User: The target is general stress protein CsbD, from the Bacteroidota/Chlorobiota group.

Target sequence: MVMATEKMNEDWRRIRDQIKDIWDDADFDNKQMKRARGNFTKIVGLIHDKTEEPIEEIRRKMSAIL

Starting antibody Fv, numbered sequentially along each chain: VH: EVQLQQSGAELVRPGASVKLSCTASGFTFNEYLIHWVKQRPEQGLEWIGRISIYSGYIRYAPKFQDKATITADTSSNTAYLQLSSLTSEDTAVYYCTRHDHNLPRYLDYWGQGTTLTVSS VL: DIQMTQTTSSLSASLGDRVTISCRASQDISSWLNWYQQKPDGTVKLLIYYANRLHSGVPSRFSGSGSGTDYSLTISNLEQEDIATYFCQQGKSLPRTFGGGTKVEIK

Computed backbone of the complex, before any changes:
């Protein structure tokens, strides 16, 4: 259980940092991003809220990360 | 046929709250954002805020942050605008309008508007 | 907030005239400028998006132009049904903001 929790946190930080690299002009708040953790729709919606990039394009780029 | 059907005119007293509705049909509701716009003759058009039906994220203009609450119910394809602590300044026509989350930043269909009158 | 200005609040023109409506942004909006028509009965419709793109179903007598901070809407051949108030709106940033509107009337 403890090792699974640590791996889940490592996976999240990697995904978070990749999102920030791809959408590097957006000012993402780490706390706001963490609230979207594990929820693909919320993550895509947050990126759309910050960038207004078409949802289909955001979903495509996210699929390349995951 | 695309429709955004807004609730009927409201006459309310100062200090009360009101909840306006906007029911969508003829399009896939969760592919859109719903925006709300206030119109007064002397003040023109003022953007209140928006909700993404896809994600549930909500944004407000700073002016409306403490006045308006935007919600949506996907099971009934309805968006809501609640206005609190009503004053005469809230007397206006309120529009809902949609924005395709896959297209650029424009409001391609507008509801018919709801007239709110706040009278002492 | 980006302020949008329509200096002309109303204008009168004859049927068949070319009518031009101006809109200025307080800062560069990179062509994120939309035009809406509000009929006297309150009905609002999108005409032009991204400065010069005609929305589906809008008559070709409507056109948009401009860039940076200065934009315009042109009606090449004014018709009776074009009696309305026209609003510009910037889509560059939040909050969205609208011009004060230009009312077009027939002489």

Reply: All structures and binding outcomes here are computed predictions, not experimental measurements.

User: The first variant changes VH Tyr54 to Met, Gly56 to Ser, Tyr57 to Gly and Asn102 to Ile. On the target, Tyr54 packs against Thr41, Val44 and Ile55 and hydrogen-bonds to Arg59. Gly56 grazes Lys42, Tyr57 covers Lys42, Gly45 and Leu46, and Asn102 bonds to the backbone of Ile55 and Glu56. What happens?

Reply: It ranks far worse than the start, with no reliable pose. Removing two rings that lie against a target helix probably costs much of the packing, though the four replacements cannot be judged separately.

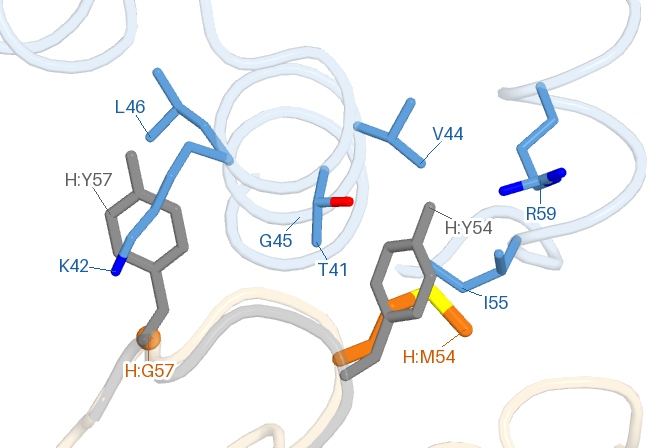
VH Tyr54 to Met and Tyr57 to Gly, overlaid on the earlier pose near target Thr41, Lys42 and Leu46, with old side chains gray, new ones orange and target residues blue. Throughout, dashed lines are the polar contacts of just the one model drawn; a bond that most other predictions lack is treated as absent in the text.

User: What about VH His101 to Phe and Asn102 to Arg? His101 rests on target Ile55 and shares a backbone hydrogen bond with it, beside Asn102's contacts.

Reply: Predicted affinity decreases, and the binding geometry is uncertain. Arginine may be too long to reproduce asparagine's backbone bonds, although Phe101 could also contribute.

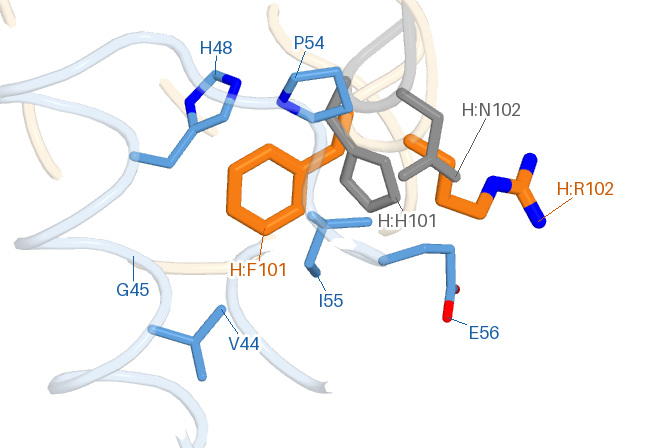
VH His101 to Phe and Asn102 to Arg, near target His48, Ile55 and Glu56.

User: And VH Tyr54 to Glu with Tyr57 to Leu, replacing the rings over target Val44 and Leu46?

Reply: The calculation strongly disfavors this and settles on no dependable pose. Glutamate would bring charge to a largely nonpolar patch, while leucine offers less surface than tyrosine. The starting design remains the running best.

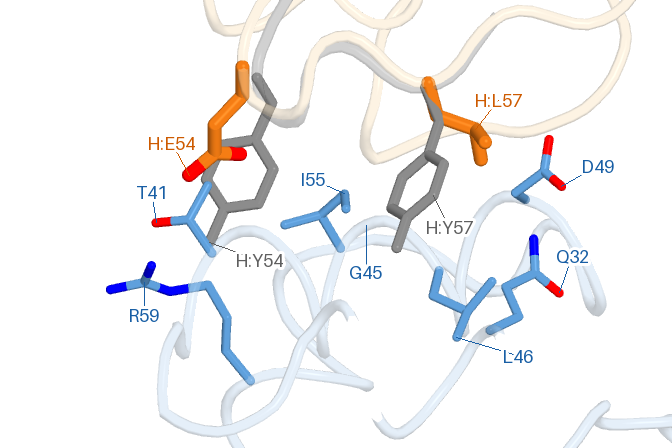
VH Tyr54 to Glu and Tyr57 to Leu, overlaid on the earlier pose near target Thr41, Leu46 and Ile55.

User: Next come VH His101 to Met, Arg105 to Lys and Leu107 to Phe, plus VL Gly91 to Ala. His101 touches target Ile55 and Arg105 touches target Glu52; the other two make no lasting contact.

Reply: This ranks better and becomes the running best. Met101 keeps the backbone bond and packs against both target Ile55 and His48. Lys105 stays on Glu52, Ala91 brushes it, and Phe107 makes no stable contact. VH Arg50 adds a bond to the target's Asp49 backbone, while VH Tyr54 and Tyr57 extend onto target Gly45 and Asp49, respectively. Flexible methionine may fit between His48 and Ile55 better, but the credit belongs to all four together.

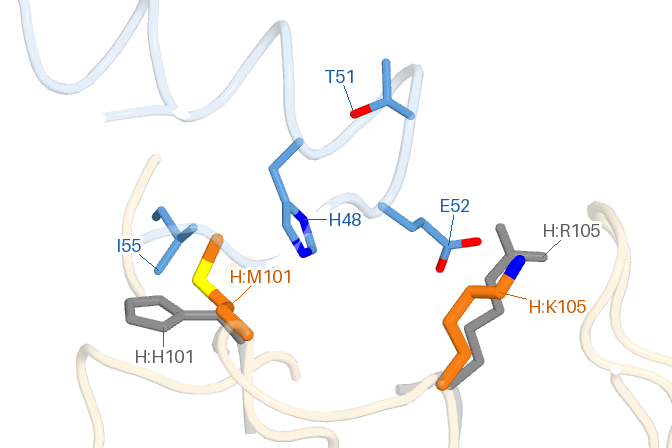
VH His101 to Met and Arg105 to Lys, with target His48, Glu52 and Ile55.

User: From there, what of VH Met101 to Tyr and VL Arg96 to Lys? Met101 spans target His48 and Ile55, and Arg96 forms a salt bridge with target Glu52.

Reply: The modelled interaction gets much weaker. Tyr101 retains the Ile55 contacts but loses His48, and Lys96 still bridges to Glu52. A rigid ring may fit poorly, or lysine may hold the carboxylate less well than arginine, but the contacts change little for so large a drop.

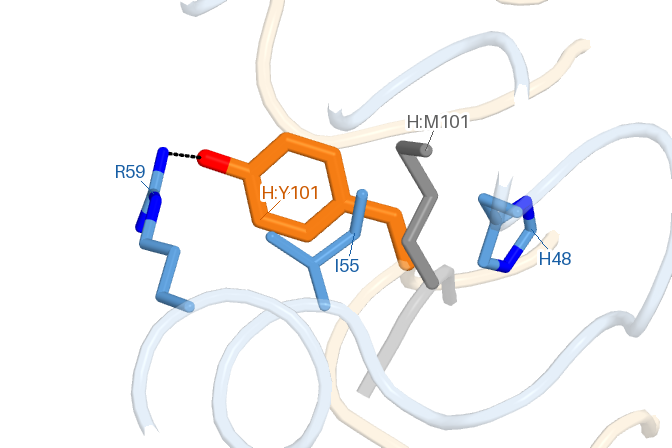
VH Met101 to Tyr, beside target His48, Ile55 and Arg59.

User: Suppose VH takes Ile53 to Phe, Met101 to Ser, Leu103 to Asn and Lys105 to Arg. Only Met101, on target His48 and Ile55, and Lys105, on target Glu52, have regular contacts.

Reply: That is predicted to diminish binding greatly, and no trustworthy pose emerges. Serine is probably too short to replace methionine's packing, and the replacements at 53 and 103 might reshape their loops.

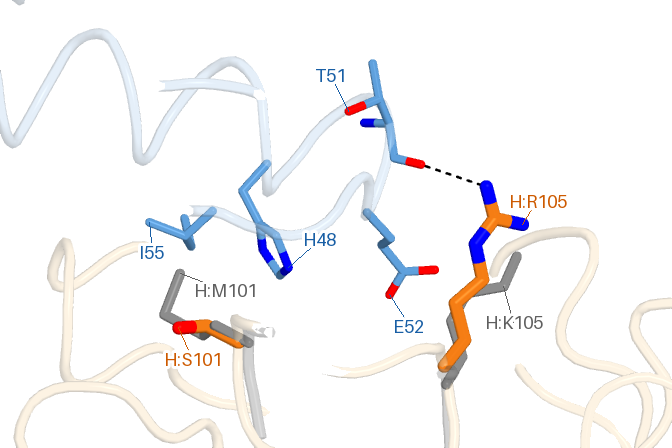
VH Met101 to Ser and Lys105 to Arg, near target His48, Glu52 and Ile55.

User: How about VH Tyr54 to Ser and Ser55 to Ile? Tyr54 lies across target Thr41, Val44, Gly45, Ile55 and Arg59. Ser55 touches target Gly45 and has a backbone hydrogen bond with Lys42.

Reply: Predicted affinity falls sharply. Ser54 holds no lasting contact, and the new isoleucine keeps Gly45 but not the Lys42 bond. VH His99 gains packing on target Glu52, but VH Tyr57, Arg59 and Asn102 each lose a contact. Emptying the ring's space probably loosens the wider interface.

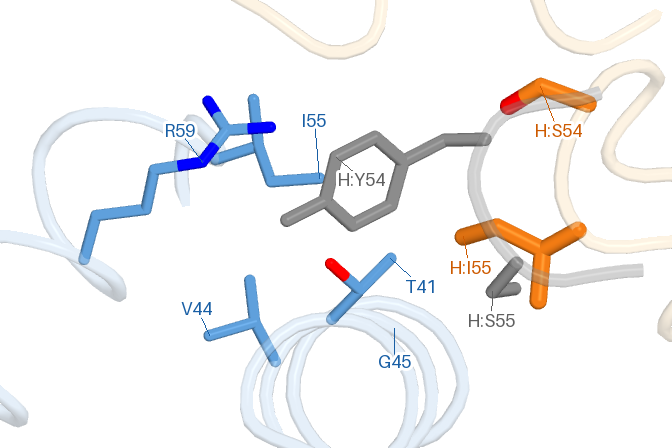
VH Tyr54 to Ser and Ser55 to Ile, with target Thr41, Val44 and Gly45.

User: Another variant has VH Leu33 to Ile and His99 to Glu. Leu33 packs against target His48, while His99 only skims His48 and Glu52.

Reply: The calculation favors it, so both replacements carry forward. Ile33 has only faint contact with His48, and Glu99 sits near target Glu52, where like charges would normally repel. However, VH Lys105 gains a salt bridge to Glu52. Glu99 might help position the surrounding positive side chains, though its effect is not separated from Ile33's.

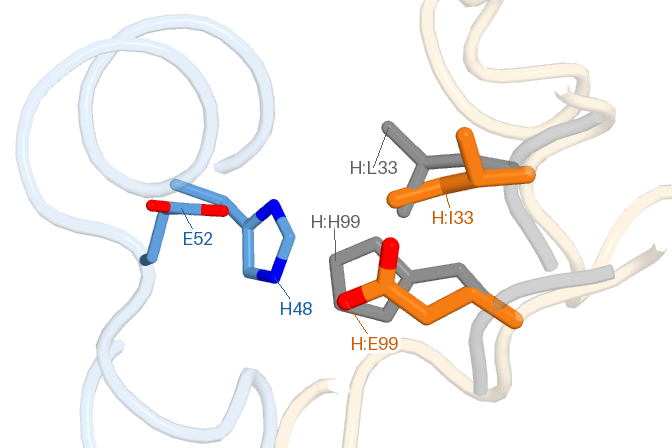
VH His99 to Glu and Leu33 to Ile, with target His48 and Glu52.

User: What follows from VH Arg59 to Lys and VL Arg96 to Glu? VH Arg59 packs, hydrogen-bonds and forms a salt bridge with target Asp49, close to the like-charged Lys50. VL Arg96 pairs with target Glu52.

Reply: The variant ranks far below the running best and cannot be placed reliably. Reversing the charge at VL 96 likely turns attraction into repulsion, and lysine may reproduce only part of arginine's hold on Asp49.

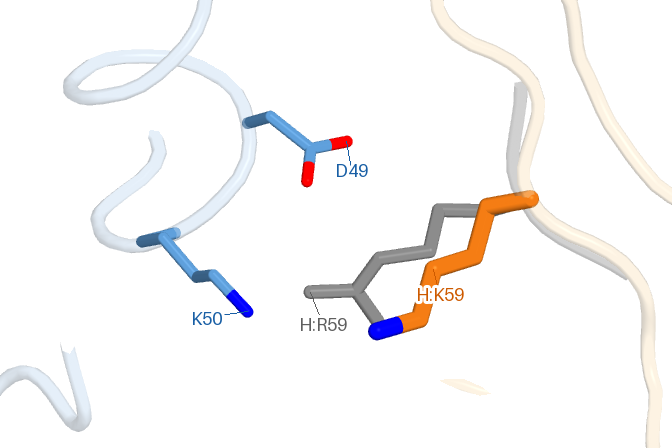
VH Arg59 to Lys, overlaid on the earlier pose beside target Asp49 and Lys50.

User: Now take VH Tyr57 to Ile, Met101 to Tyr and Asn102 to Arg, with VL Leu94 to Asn. On the target, Tyr57 covers Lys42, Gly45, Leu46 and Asp49, Met101 holds His48 and Ile55, Asn102 bonds to Glu56's backbone, and Leu94 grazes Glu52.

Reply: Modelled binding is far weaker, with the pose left unresolved. Tyr101 and Arg102 have each appeared in a disfavored variant already, and isoleucine lacks the flat face of Tyr57, so several causes are plausible.

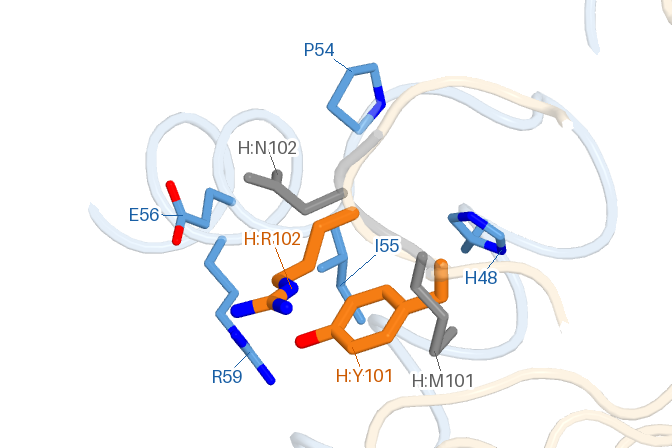
VH Met101 to Tyr and Asn102 to Arg, overlaid on the earlier pose near target His48, Ile55 and Glu56.

User: And VH Arg50 to Ala with Ser55 to Asn? Arg50 bridges to both target Asp49 and Glu52 and bonds to Asp49's backbone. Ser55 sits against target Lys42 and Gly45.

Reply: These are heavily disfavored by the calculation, which finds no convincing pose. Alanine cannot replace either salt bridge, and asparagine may crowd the helix at Gly45.

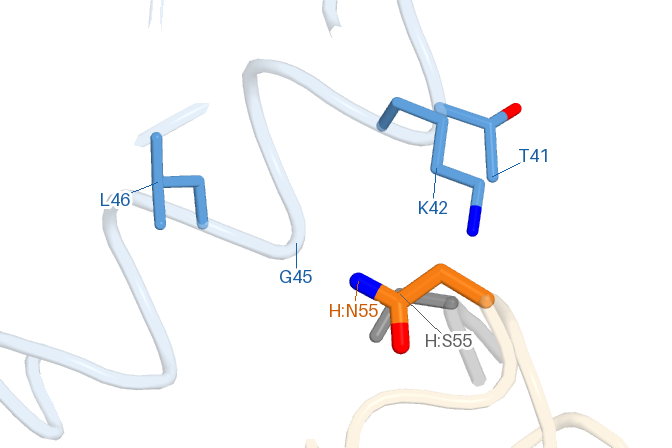
VH Ser55 to Asn, overlaid on the earlier pose near target Lys42 and Gly45.

User: What about VH Tyr54 to Trp and Asn102 to His? Tyr54 has its broad packing and a hydrogen bond to target Arg59; Asn102 touches target Glu56 and bonds to its backbone.

Reply: Predicted affinity decreases greatly. Trp54 keeps most of the packing and reaches target His48, but loses Arg59. His102 touches target Ile55 and Glu56 and hydrogen-bonds to the latter. VH Tyr57 gains a bond to target Lys42's backbone, yet VH Met101 loses His48 and VH Lys105 loses its salt bridge. The bulkier rings may be displacing useful neighbors.

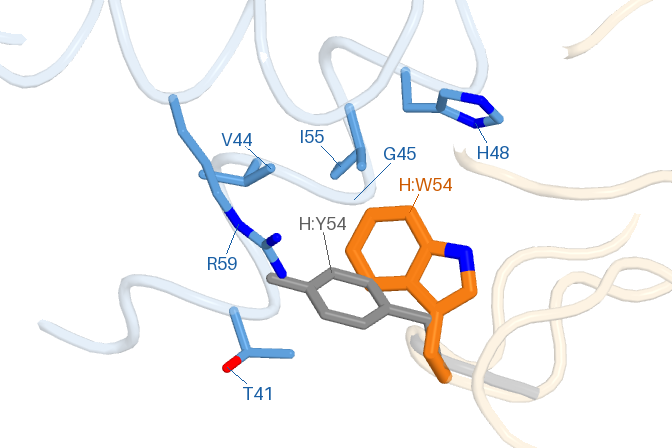
VH Tyr54 to Trp, with target Val44, His48, Ile55 and Arg59.

User: Consider VH Phe29 to Asn and VL Ser93 to Lys. Neither old residue consistently touches the target.

Reply: The pair is predicted to boost binding and joins the running best. Neither new residue holds a contact either, but VH Glu31 now packs against target Ile55 and forms a salt bridge with target Arg59. VH Tyr54 loses its packing on that arginine, and VH Met101 its backbone bond with target His48. The benefit seems indirect, perhaps through a shift in the loop carrying VH 29 and 31.

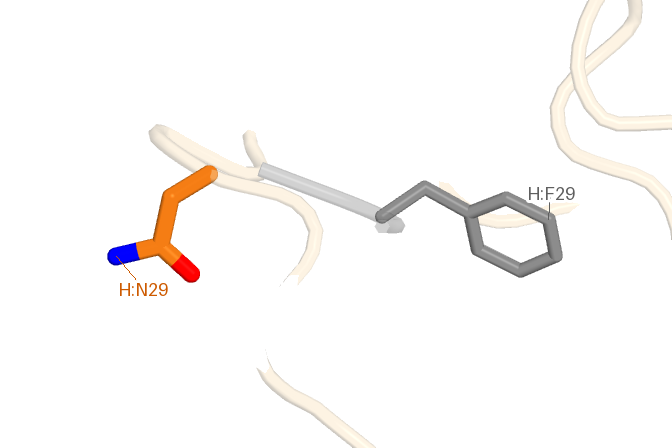
VH Phe29 to Asn, with the old binder overlaid on the new pose and no target residue near enough to draw.

User: Next are VH Arg50 to Leu and Tyr54 to Leu, with VL Leu94 to Thr and Arg96 to Lys. Arg50 pairs with target Asp49 and Glu52, Arg96 with Glu52, and Tyr54 covers the patch around target Val44. Leu94 has no regular contact.

Reply: This ranks much worse, without a credible pose. Losing Arg50's charge together with Tyr54's ring and hydroxyl probably weakens two anchors at once.

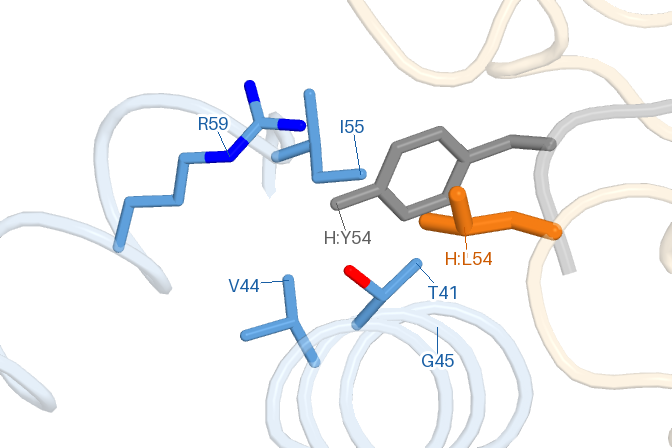
VH Tyr54 to Leu, near target Thr41, Val44, Ile55 and Arg59.

User: How do VH Tyr57 to Phe and VL Ala91 to Ser fare? Tyr57 now rests on target Gln32, Lys42, Gly45 and Leu46, while Ala91 has no lasting contact.

Reply: Predicted affinity is essentially unchanged, so the running best stays. Phe57 keeps Gln32, Gly45 and Leu46 and trades Lys42 for Asp49, while Ser91 brushes target Glu52. This suggests that the ring matters more than the hydroxyl at VH 57.

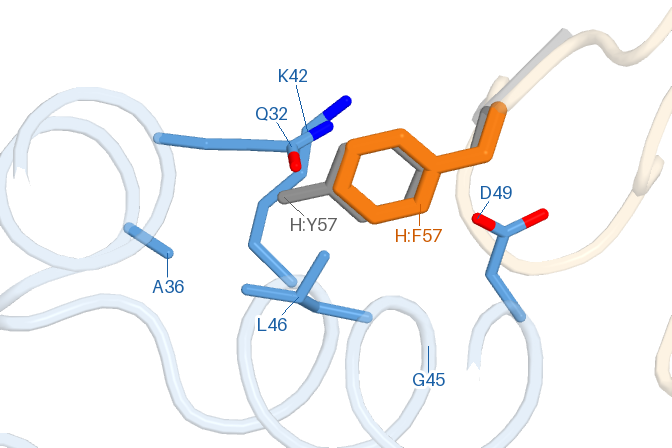
VH Tyr57 to Phe, with target Gln32, Lys42, Gly45, Leu46 and Asp49.

User: And VH Glu99 to Ile with VL Leu94 to Phe? Glu99 lies near the like-charged target Glu52, and Leu94 makes no stable contact.

Reply: The modelled interaction gets far weaker. Ile99 has no lasting contact, Phe94 packs against Glu52, and VH Asn102 loses its packing on target Glu56. Removing the apparent repulsion does not rescue this pair. Glu99 may support the charge network, or the new ring may disturb it.

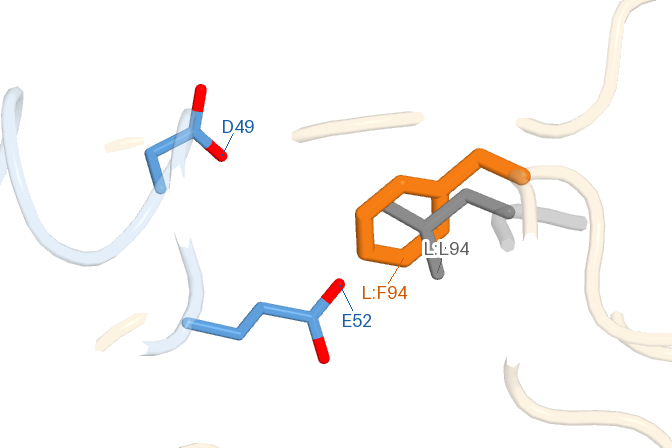
VL Leu94 to Phe, beside target Asp49 and Glu52.

User: Which design is best overall?

Reply: The one combining VH Phe29 to Asn, Leu33 to Ile, His99 to Glu, His101 to Met, Arg105 to Lys and Leu107 to Phe with VL Gly91 to Ala and Ser93 to Lys. It ranks far better than the start, with a confidently predicted interface.

Its sequence: VH: EVQLQQSGAELVRPGASVKLSCTASGFTNNEYIIHWVKQRPEQGLEWIGRISIYSGYIRYAPKFQDKATITADTSSNTAYLQLSSLTSEDTAVYYCTREDMNLPKYFDYWGQGTTLTVSS VL: DIQMTQTTSSLSASLGDRVTISCRASQDISSWLNWYQQKPDGTVKLLIYYANRLHSGVPSRFSGSGSGTDYSLTISNLEQEDIATYFCQQAKKLPRTFGGGTKVEIK

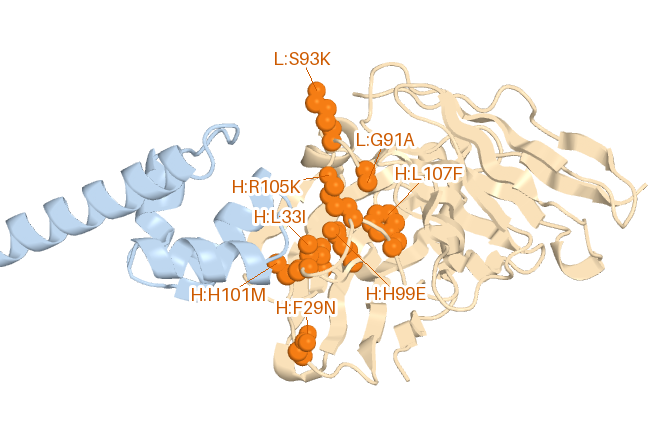
The whole final complex, with the target pale blue, the binder pale orange and side chains that differ from the start as orange spheres.

User: So what does this target want from a binder?

Reply: The predictions favor aromatic rings against the target helix spanning Thr41 to Leu46: tyrosine at VH 54, which also bonds to target Arg59, and tyrosine or phenylalanine at VH 57, with a small serine at VH 55. Target Asp49 and Glu52 call for positive partners, namely arginines at VH 50, VH 59 and VL 96, and lysine at VH 105, with VH Glu99 accommodated nearby. Around target His48, Ile55 and Glu56, they favor flexible methionine at VH 101 and compact, hydrogen-bonding asparagine at VH 102. VH Glu31 adds a salt bridge to target Arg59.

They argue against replacing VH Tyr54, removing the ring at VH 57, giving up those arginines, or putting bulky side chains at VH 101 and 102. Since every variant combines replacements, these preferences for individual positions remain inferences.